# Reviewing a nanobody against a Tepidibacillus beta-lactamase family protein

This site, on a beta-lactamase family protein from Tepidibacillus, mixes nonpolar side chains with acidic and basic ones across helices and loops. The chemical problem is to cover the greasy surface without stripping water from charges that then find no partner.

Target sequence: MELQGIVYTPDMVLGEKRKGLKICYVTDTRPINELIEFVSDSELLIAEGMYPTDDYLQKAEQNKHMLISEAAWLARKGNVKELWLTHFSPSLANPEEYIEQASAIFINTQMGEERKTISLRFPD

Starting nanobody: QVQLQESGGGLVQAGGSLRLSCAASGYTFDDYRNGWYRQAPGKEREFVAAIFAFGVTNYADSVKGRFTISRDNAKNTVYLQMNSLKPEDTAVYYCAAREMFASPQRYWGQGTQVTVSS

Predicted structure:
Amino acid sequence: MELQGIVYTPDMVLGEKRKGLKICYVTDTRPINELIEFVSDSELLIAEGMYPTDDYLQKAEQNKHMLISEAAWLARKGNVKELWLTHFSPSLANPEEYIEQASAIFINTQMGEERKTISLRFPD
Amino acid sequence: QVQLQESGGGLVQAGGSLRLSCAASGYTFDDYRNGWYRQAPGKEREFVAAIFAFGVTNYADSVKGRFTISRDNAKNTVYLQMNSLKPEDTAVYYCAAREMFASPQRYWGQGTQVTVSS
Repeated sequence: MELQGIVYTPDMVLGEKRKGLKICYVTDTRPINELIEFVSDSELLIAEGMYPTDDYLQKAEQNKHMLISEAAWLARKGNVKELWLTHFSPSLANPEEYIEQASAIFINTQMGEERKTISLRFPD
Repeated sequence: QVQLQESGGGLVQAGGSLRLSCAASGYTFDDYRNGWYRQAPGKEREFVAAIFAFGVTNYADSVKGRFTISRDNAKNTVYLQMNSLKPEDTAVYYCAAREMFASPQRYWGQGTQVTVSS
């Protein structure tokens, strides 16, 4: 199963000026520079953190996945408001142990979980 | 152009310490991961340690607790402090640099020999 990045941008300009809400979903990819603009200024980025450390960098390259640190770097470079990490490797017993590394790169990092919710508000 | 130059290798007795240095130029540390890899005779090059933005580091399991990677942005230099050395650490050590968000192009130094005698 292969998932691609999905952008949901309610880009509606009806009469008065209004900025849309942007949510990005990024999985099954290596971090490439085009992704930075793709996720730029998102209210929420949902991204994979398949592997925990650079020990797994070659495996991440071969399997087209990201390290936890790479997803956090993407969130930071894209100036997103919040990052949810998801799609951890089944062999990673305690992904929570690596969230602090991700938070050092991008402070608003959380674990993604099934049916997690967020309330978004249009800026005034 | 990215350029990397290692120094600090040599012969050391088991249990001893060495500090490797890698003078780097041609890039901004924040946009790159810097790392150390090593290659023993007849083996493939293997990961040792990496450092990237904000001081975030990670290590191969075989060196955790004994090796410390660090950097000095003012000197454009990456260091590997190697303590409690074992004969198994004998290898050519390579400094490496790679963009966080780019092609898989890796840049390598020429390597420095570390030999740990028993």

Structures and outcomes alike are computed, with no assay behind any verdict. Numbering is sequential along each chain and follows no antibody scheme. Each design is built on and compared with the reference, the best design so far.

## Design 1: tyrosine in place of Phe52

The binder's Phe52, in CDR2, rests against target Ser69. Tyrosine here is predicted to disfavor binding, so the reference stays. No reliable pose emerges, but the added hydroxyl may be costly to bury.

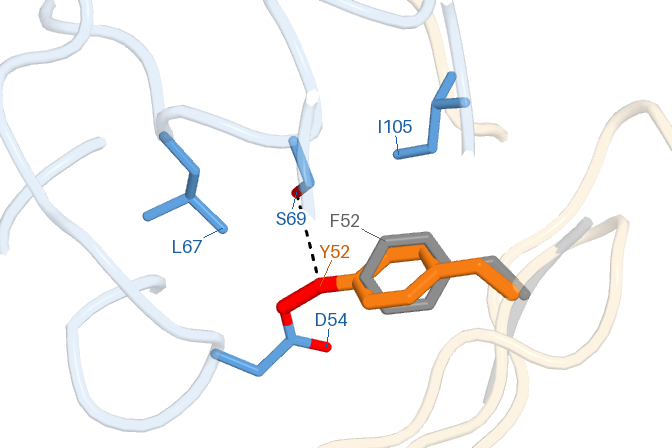
Tyrosine in place of Phe52, with the old side chain gray, the new one orange, and target Asp54, Leu67, Ser69 and Ile105 blue. The close-ups each come from a single predicted structure, whose polar contacts are dashed; a bond that most other predictions lack is treated as absent in the text.

## Design 2: lysine in place of Phe52, isoleucine in place of Tyr59

In CDR2, Phe52 meets target Ser69, while Tyr59 grazes target Asp55. The modelled interaction loses strength against the reference, and both replacements are dropped. The pose is uncertain, and this design cannot separate their effects.

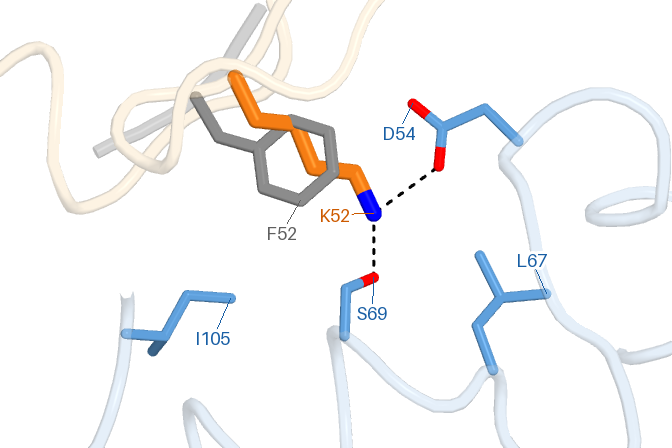
Lysine in place of Phe52, with target Asp54, Leu67, Ser69 and Ile105.

## Design 3: lysine in place of Phe52

Here only the binder's ring against target Ser69 is replaced. Affinity is estimated to be lower than that of the reference, which stands. Although no dependable pose results, lysine alone suffices for a loss, plausibly because the position prefers a nonpolar side chain.

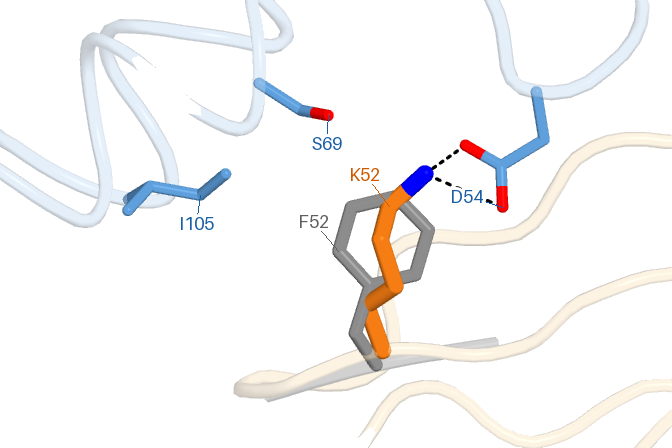
Lysine in place of Phe52, with target Asp54, Ser69 and Ile105.

## Design 4: leucine in place of Phe101, glycine in place of Ala102

In CDR3, Phe101 contacts target Pro31, Ile32, Asn33, Ile36, Trp73 and Leu74, and its backbone hydrogen-bonds to Asn33. Binder Ala102 brushes target Pro31 and Asn33. The predicted hold is tighter, and this becomes the reference.

Leu101 sits against target Pro31, Ile36 and Trp73, while Gly102 forms a backbone-to-backbone hydrogen bond with that proline. Less bulk and more flexibility may let the loop settle, though neither replacement can be credited alone.

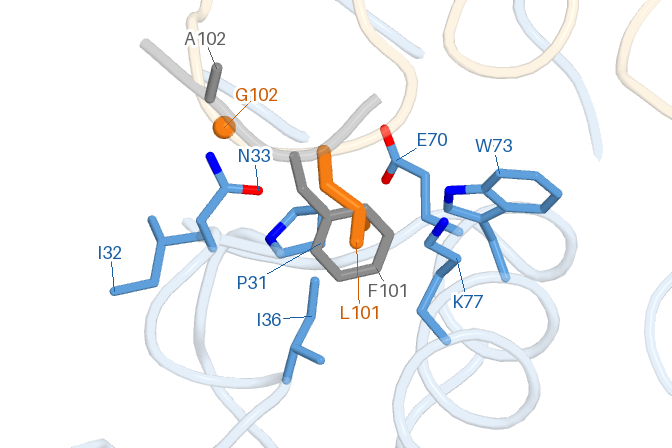
Leucine and glycine in place of Phe101 and Ala102, with target residues including Pro31, Asn33, Ile36 and Trp73.

## Design 5: phenylalanine in place of Val56

Val56, in CDR2, lies against target Gln101, Ala104 and Ile105. Computed binding worsens, so valine stays. The ring reaches target Ser69 and Gln101 but leaves Ala104 and Ile105, and binder Arg98 loses its packing with target Glu61. Phenylalanine is probably too bulky for valine's niche.

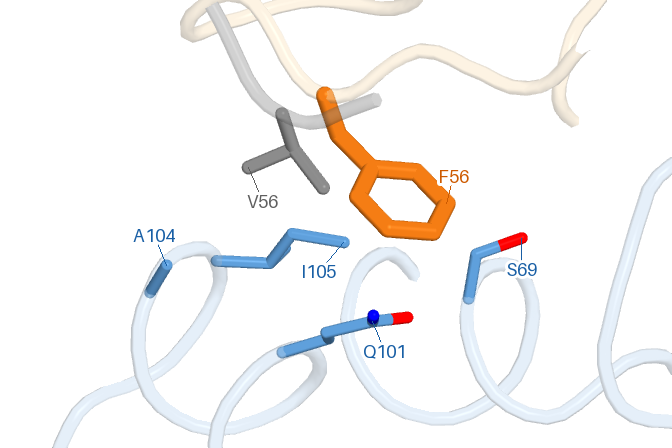
Phenylalanine in place of Val56, with target Ser69, Gln101, Ala104 and Ile105.

## Design 6: serine in place of Asp31

Asp31, in CDR1, forms a salt bridge with target Lys77 in the starting design but only skims Trp73 and Lys77 in the reference. Serine has a neutral predicted influence on binding and is not adopted. It still grazes target Trp73, and the result suggests the charge is dispensable here.

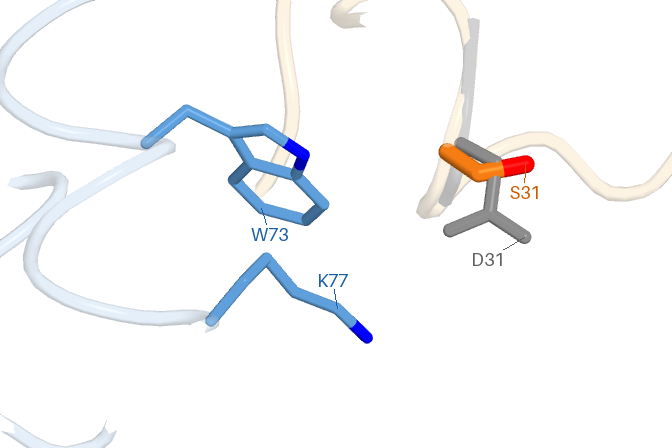
Serine in place of Asp31, with target Trp73 and Lys77.

## Design 7: leucine in place of Asp31

The same binder aspartate, lightly touching target Trp73 and Lys77, becomes leucine. The modelled interaction is far weaker, and the reference is unchanged. No trustworthy pose shows why, but given serine's result, the position may need something small and polar.

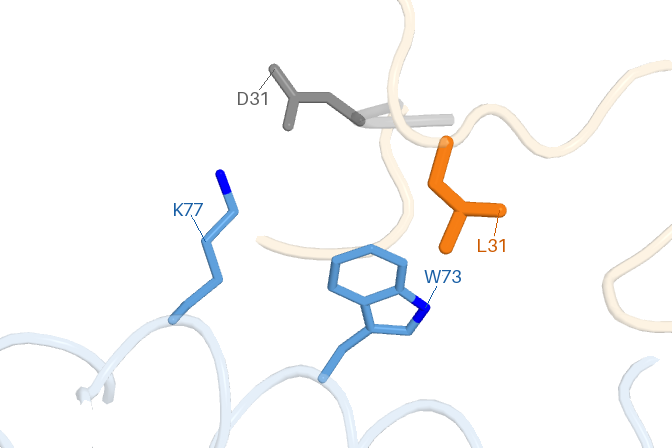
Leucine in place of Asp31, with target Trp73 and Lys77.

## Design 8: phenylalanine in place of Asp31, isoleucine in place of Met100

Binder Asp31 borders target Trp73 and Lys77, while Met100, in CDR3, leans on that tryptophan. Estimated affinity falls far below the reference's, and the pair is discarded. The pose is unresolved. Another large nonpolar residue at binder position 31 is a plausible cause, but this design does not isolate it.

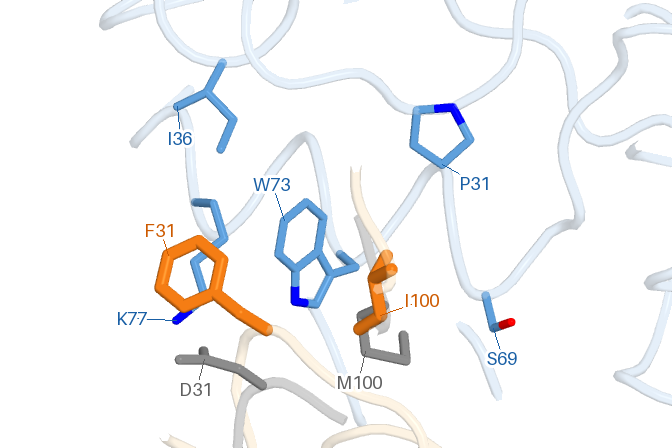
Phenylalanine and isoleucine in place of Asp31 and Met100, with target Pro31, Ile36, Ser69, Trp73 and Lys77.

## Design 9: isoleucines in place of Phe52 and Phe54, glutamate in place of Val56

In CDR2, Phe52 contacts target Asp54 and Ser69, Phe54 contacts target Trp73 and Arg76, and Val56 contacts target Gln101, Ala104 and Ile105. The predicted hold is about the same, so the reference remains.

Ile52 only grazes target Asp54, and Ile54 shifts to target Ala104 and Ile105. Glu56 meets target Thr53 and hydrogen-bonds to the backbone of target Asp54, close to its like charge. Binder Phe47 and Ala50 lose their packing on that aspartate, and Phe47 also leaves target Asp55. Gains and losses may cancel.

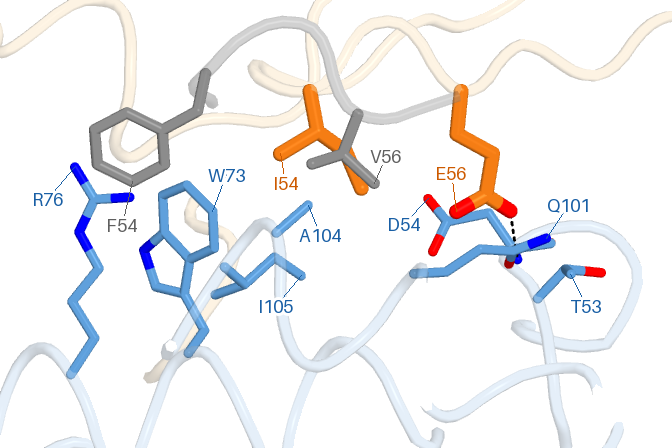
Isoleucine and glutamate in place of Phe54 and Val56, with target residues including Thr53, Asp54, Trp73, Ala104 and Ile105.

## Design 10: phenylalanine in place of Asn58

Asn58, in CDR2, touches target Thr53 and hydrogen-bonds to target Gln101. The computed verdict is weaker binding, and asparagine stays. The ring contacts target Thr53, Ser69 and Gln101, but the hydrogen bond disappears, as does binder Val56's packing on Gln101. Extra nonpolar surface apparently fails to repay these losses.

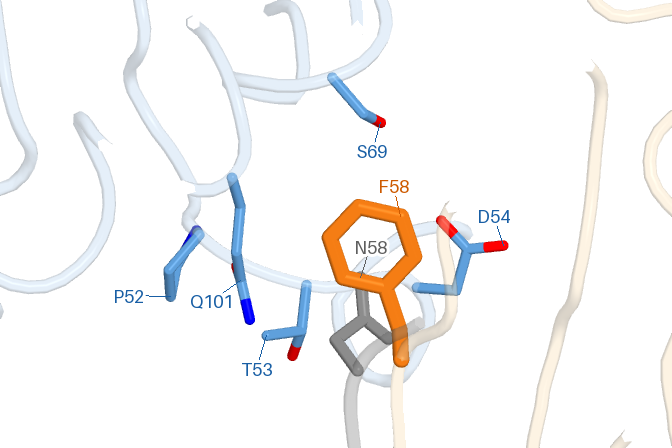
Phenylalanine in place of Asn58, with target Pro52, Thr53, Asp54, Ser69 and Gln101.

## Design 11: valine in place of Phe54

The binder's Phe54 rests on target Trp73 and Arg76. Valine is predicted to favor binding and joins the reference. It contacts target Ile105 instead, suggesting that a compact branched side chain fits this nonpolar spot better than the ring fits its own.

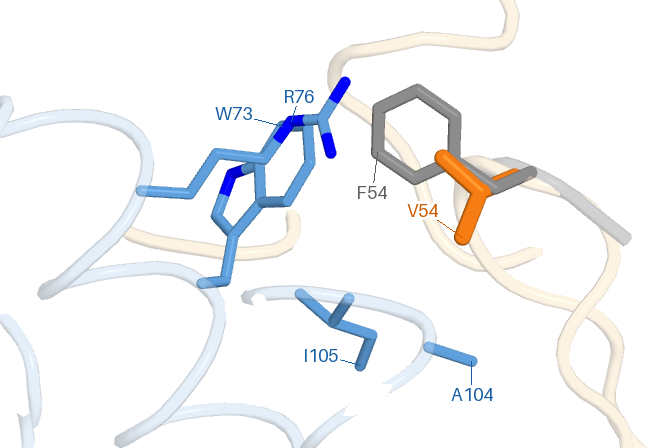
Valine in place of Phe54, with target Trp73, Arg76, Ala104 and Ile105.

## Design 12: proline in place of Ala53, alanine in place of Thr57, aspartate in place of Pro104

In CDR2, Ala53 contacts target Trp73 and Thr57 skims target Gln101. In CDR3, Pro104 brushes target Glu61. The modelled interaction gains strength, and all three replacements carry forward.

Pro53 keeps the tryptophan contact, and Ala57 has no consistent partner. Asp104 forms a salt bridge with target Arg30, although it also lies against the like-charged target Glu61. The bridge or a stiffer CDR2 could explain the gain, but neither is tested alone.

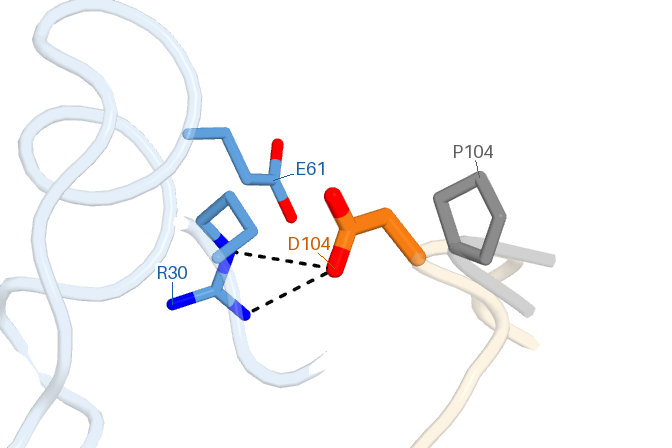
Aspartate in place of Pro104, with target Arg30 and Glu61.

## Design 13: isoleucine in place of Met100

The binder's Met100 lies against target Trp73. Affinity is estimated to be higher with isoleucine, making this the reference.

Ile100 keeps that contact, and binder Phe52 and Val54 now reach the tryptophan too. Binder Asn58 gains a hydrogen bond to the backbone of target Asp54, while Phe52 leaves that residue. The stiffer side chain may help the loops close around the indole. This also points toward Phe31 as the liability in design 8, though the surrounding sequence differs.

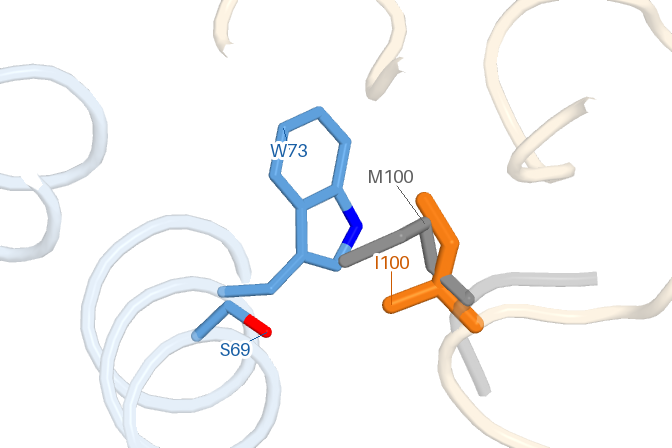
Isoleucine in place of Met100, with target Ser69 and Trp73.

## Design 14: methionine in place of Asp30, lysine in place of Phe52, tyrosine in place of Pro53

Asp30, in CDR1, grazes target Trp73. Binder Phe52 and Pro53 both press against it, and Phe52 also meets target Ser69. The predicted hold is far looser, and nothing is kept. No reliable pose is available. Lysine is already unfavorable alone in design 3, and tyrosine may add crowding, but each replacement's share is unknown.

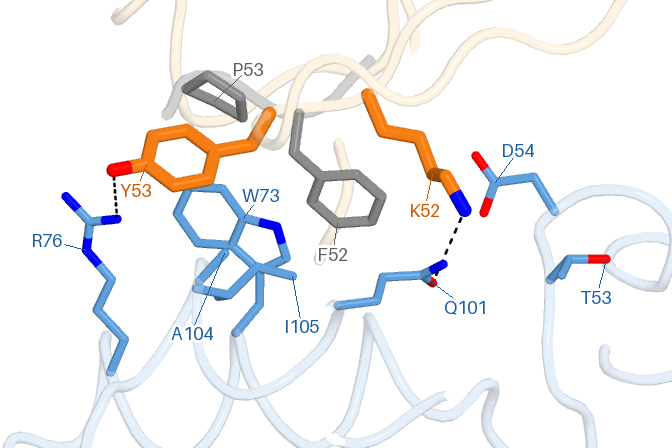
Lysine and tyrosine in place of Phe52 and Pro53, with target residues including Asp54, Trp73, Arg76 and Ile105.

## Design 15: leucine in place of Phe29

Phe29, in CDR1, makes no persistent contact with the target. Computed binding worsens greatly, so phenylalanine stays. Leucine has no steady partner either, so contacts do not explain the loss. The ring may support the loop's shape from within.

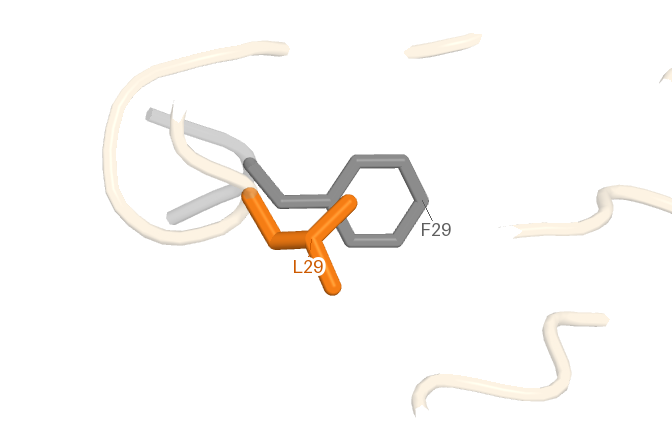
Leucine in place of Phe29, with no target residue near enough to draw.

## The resulting design

Design 13 is the best overall, with a confidently modelled interface and predicted binding far better than at the start. It carries Pro53, Val54, Ala57, Ile100, Leu101, Gly102 and Asp104.

Final sequence: QVQLQESGGGLVQAGGSLRLSCAASGYTFDDYRNGWYRQAPGKEREFVAAIFPVGVANYADSVKGRFTISRDNAKNTVYLQMNSLKPEDTAVYYCAAREILGSDQRYWGQGTQVTVSS

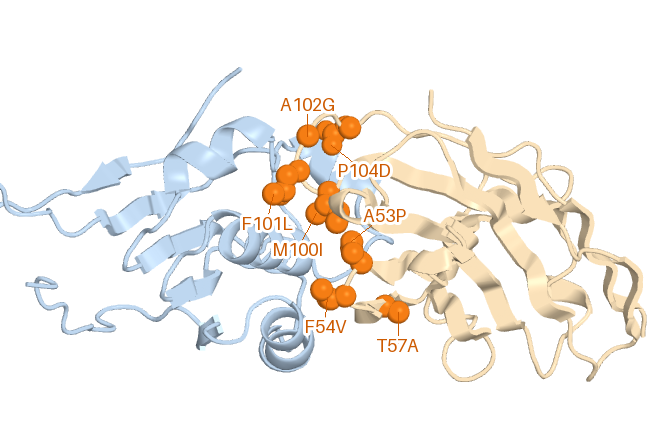
The final complex, with the target pale blue, the binder pale orange and side chains that differ from the start as orange spheres.

## What this target wants

The predictions favor a nonpolar collar around target Trp73, made of binder Phe52, Pro53, Val54, Ile100 and Leu101. Compact branched side chains suit binder positions 54 and 100, each supported by a single replacement. Binder Val56 extends the patch to target Ala104 and Ile105.

Polar partners surround this core in the model. Binder Asn58 hydrogen-bonds to target Asp54, and binder Gly102 to the backbone of target Pro31. Salt bridges join binder Arg33 to target Asp54 and Glu70, binder Arg98 and Arg106 to target Glu61, binder Asp104 to target Arg30, and binder Asp31 to target Lys77. The binder's arginines remain untested, as does framework Phe47, which covers target Asp54 and Asp55.

In the binder, the predictions favor keeping position 31 small and polar and retaining Phe29 despite its lack of target contact. They argue against tyrosine or lysine at 52 and phenylalanine at 56 or 58.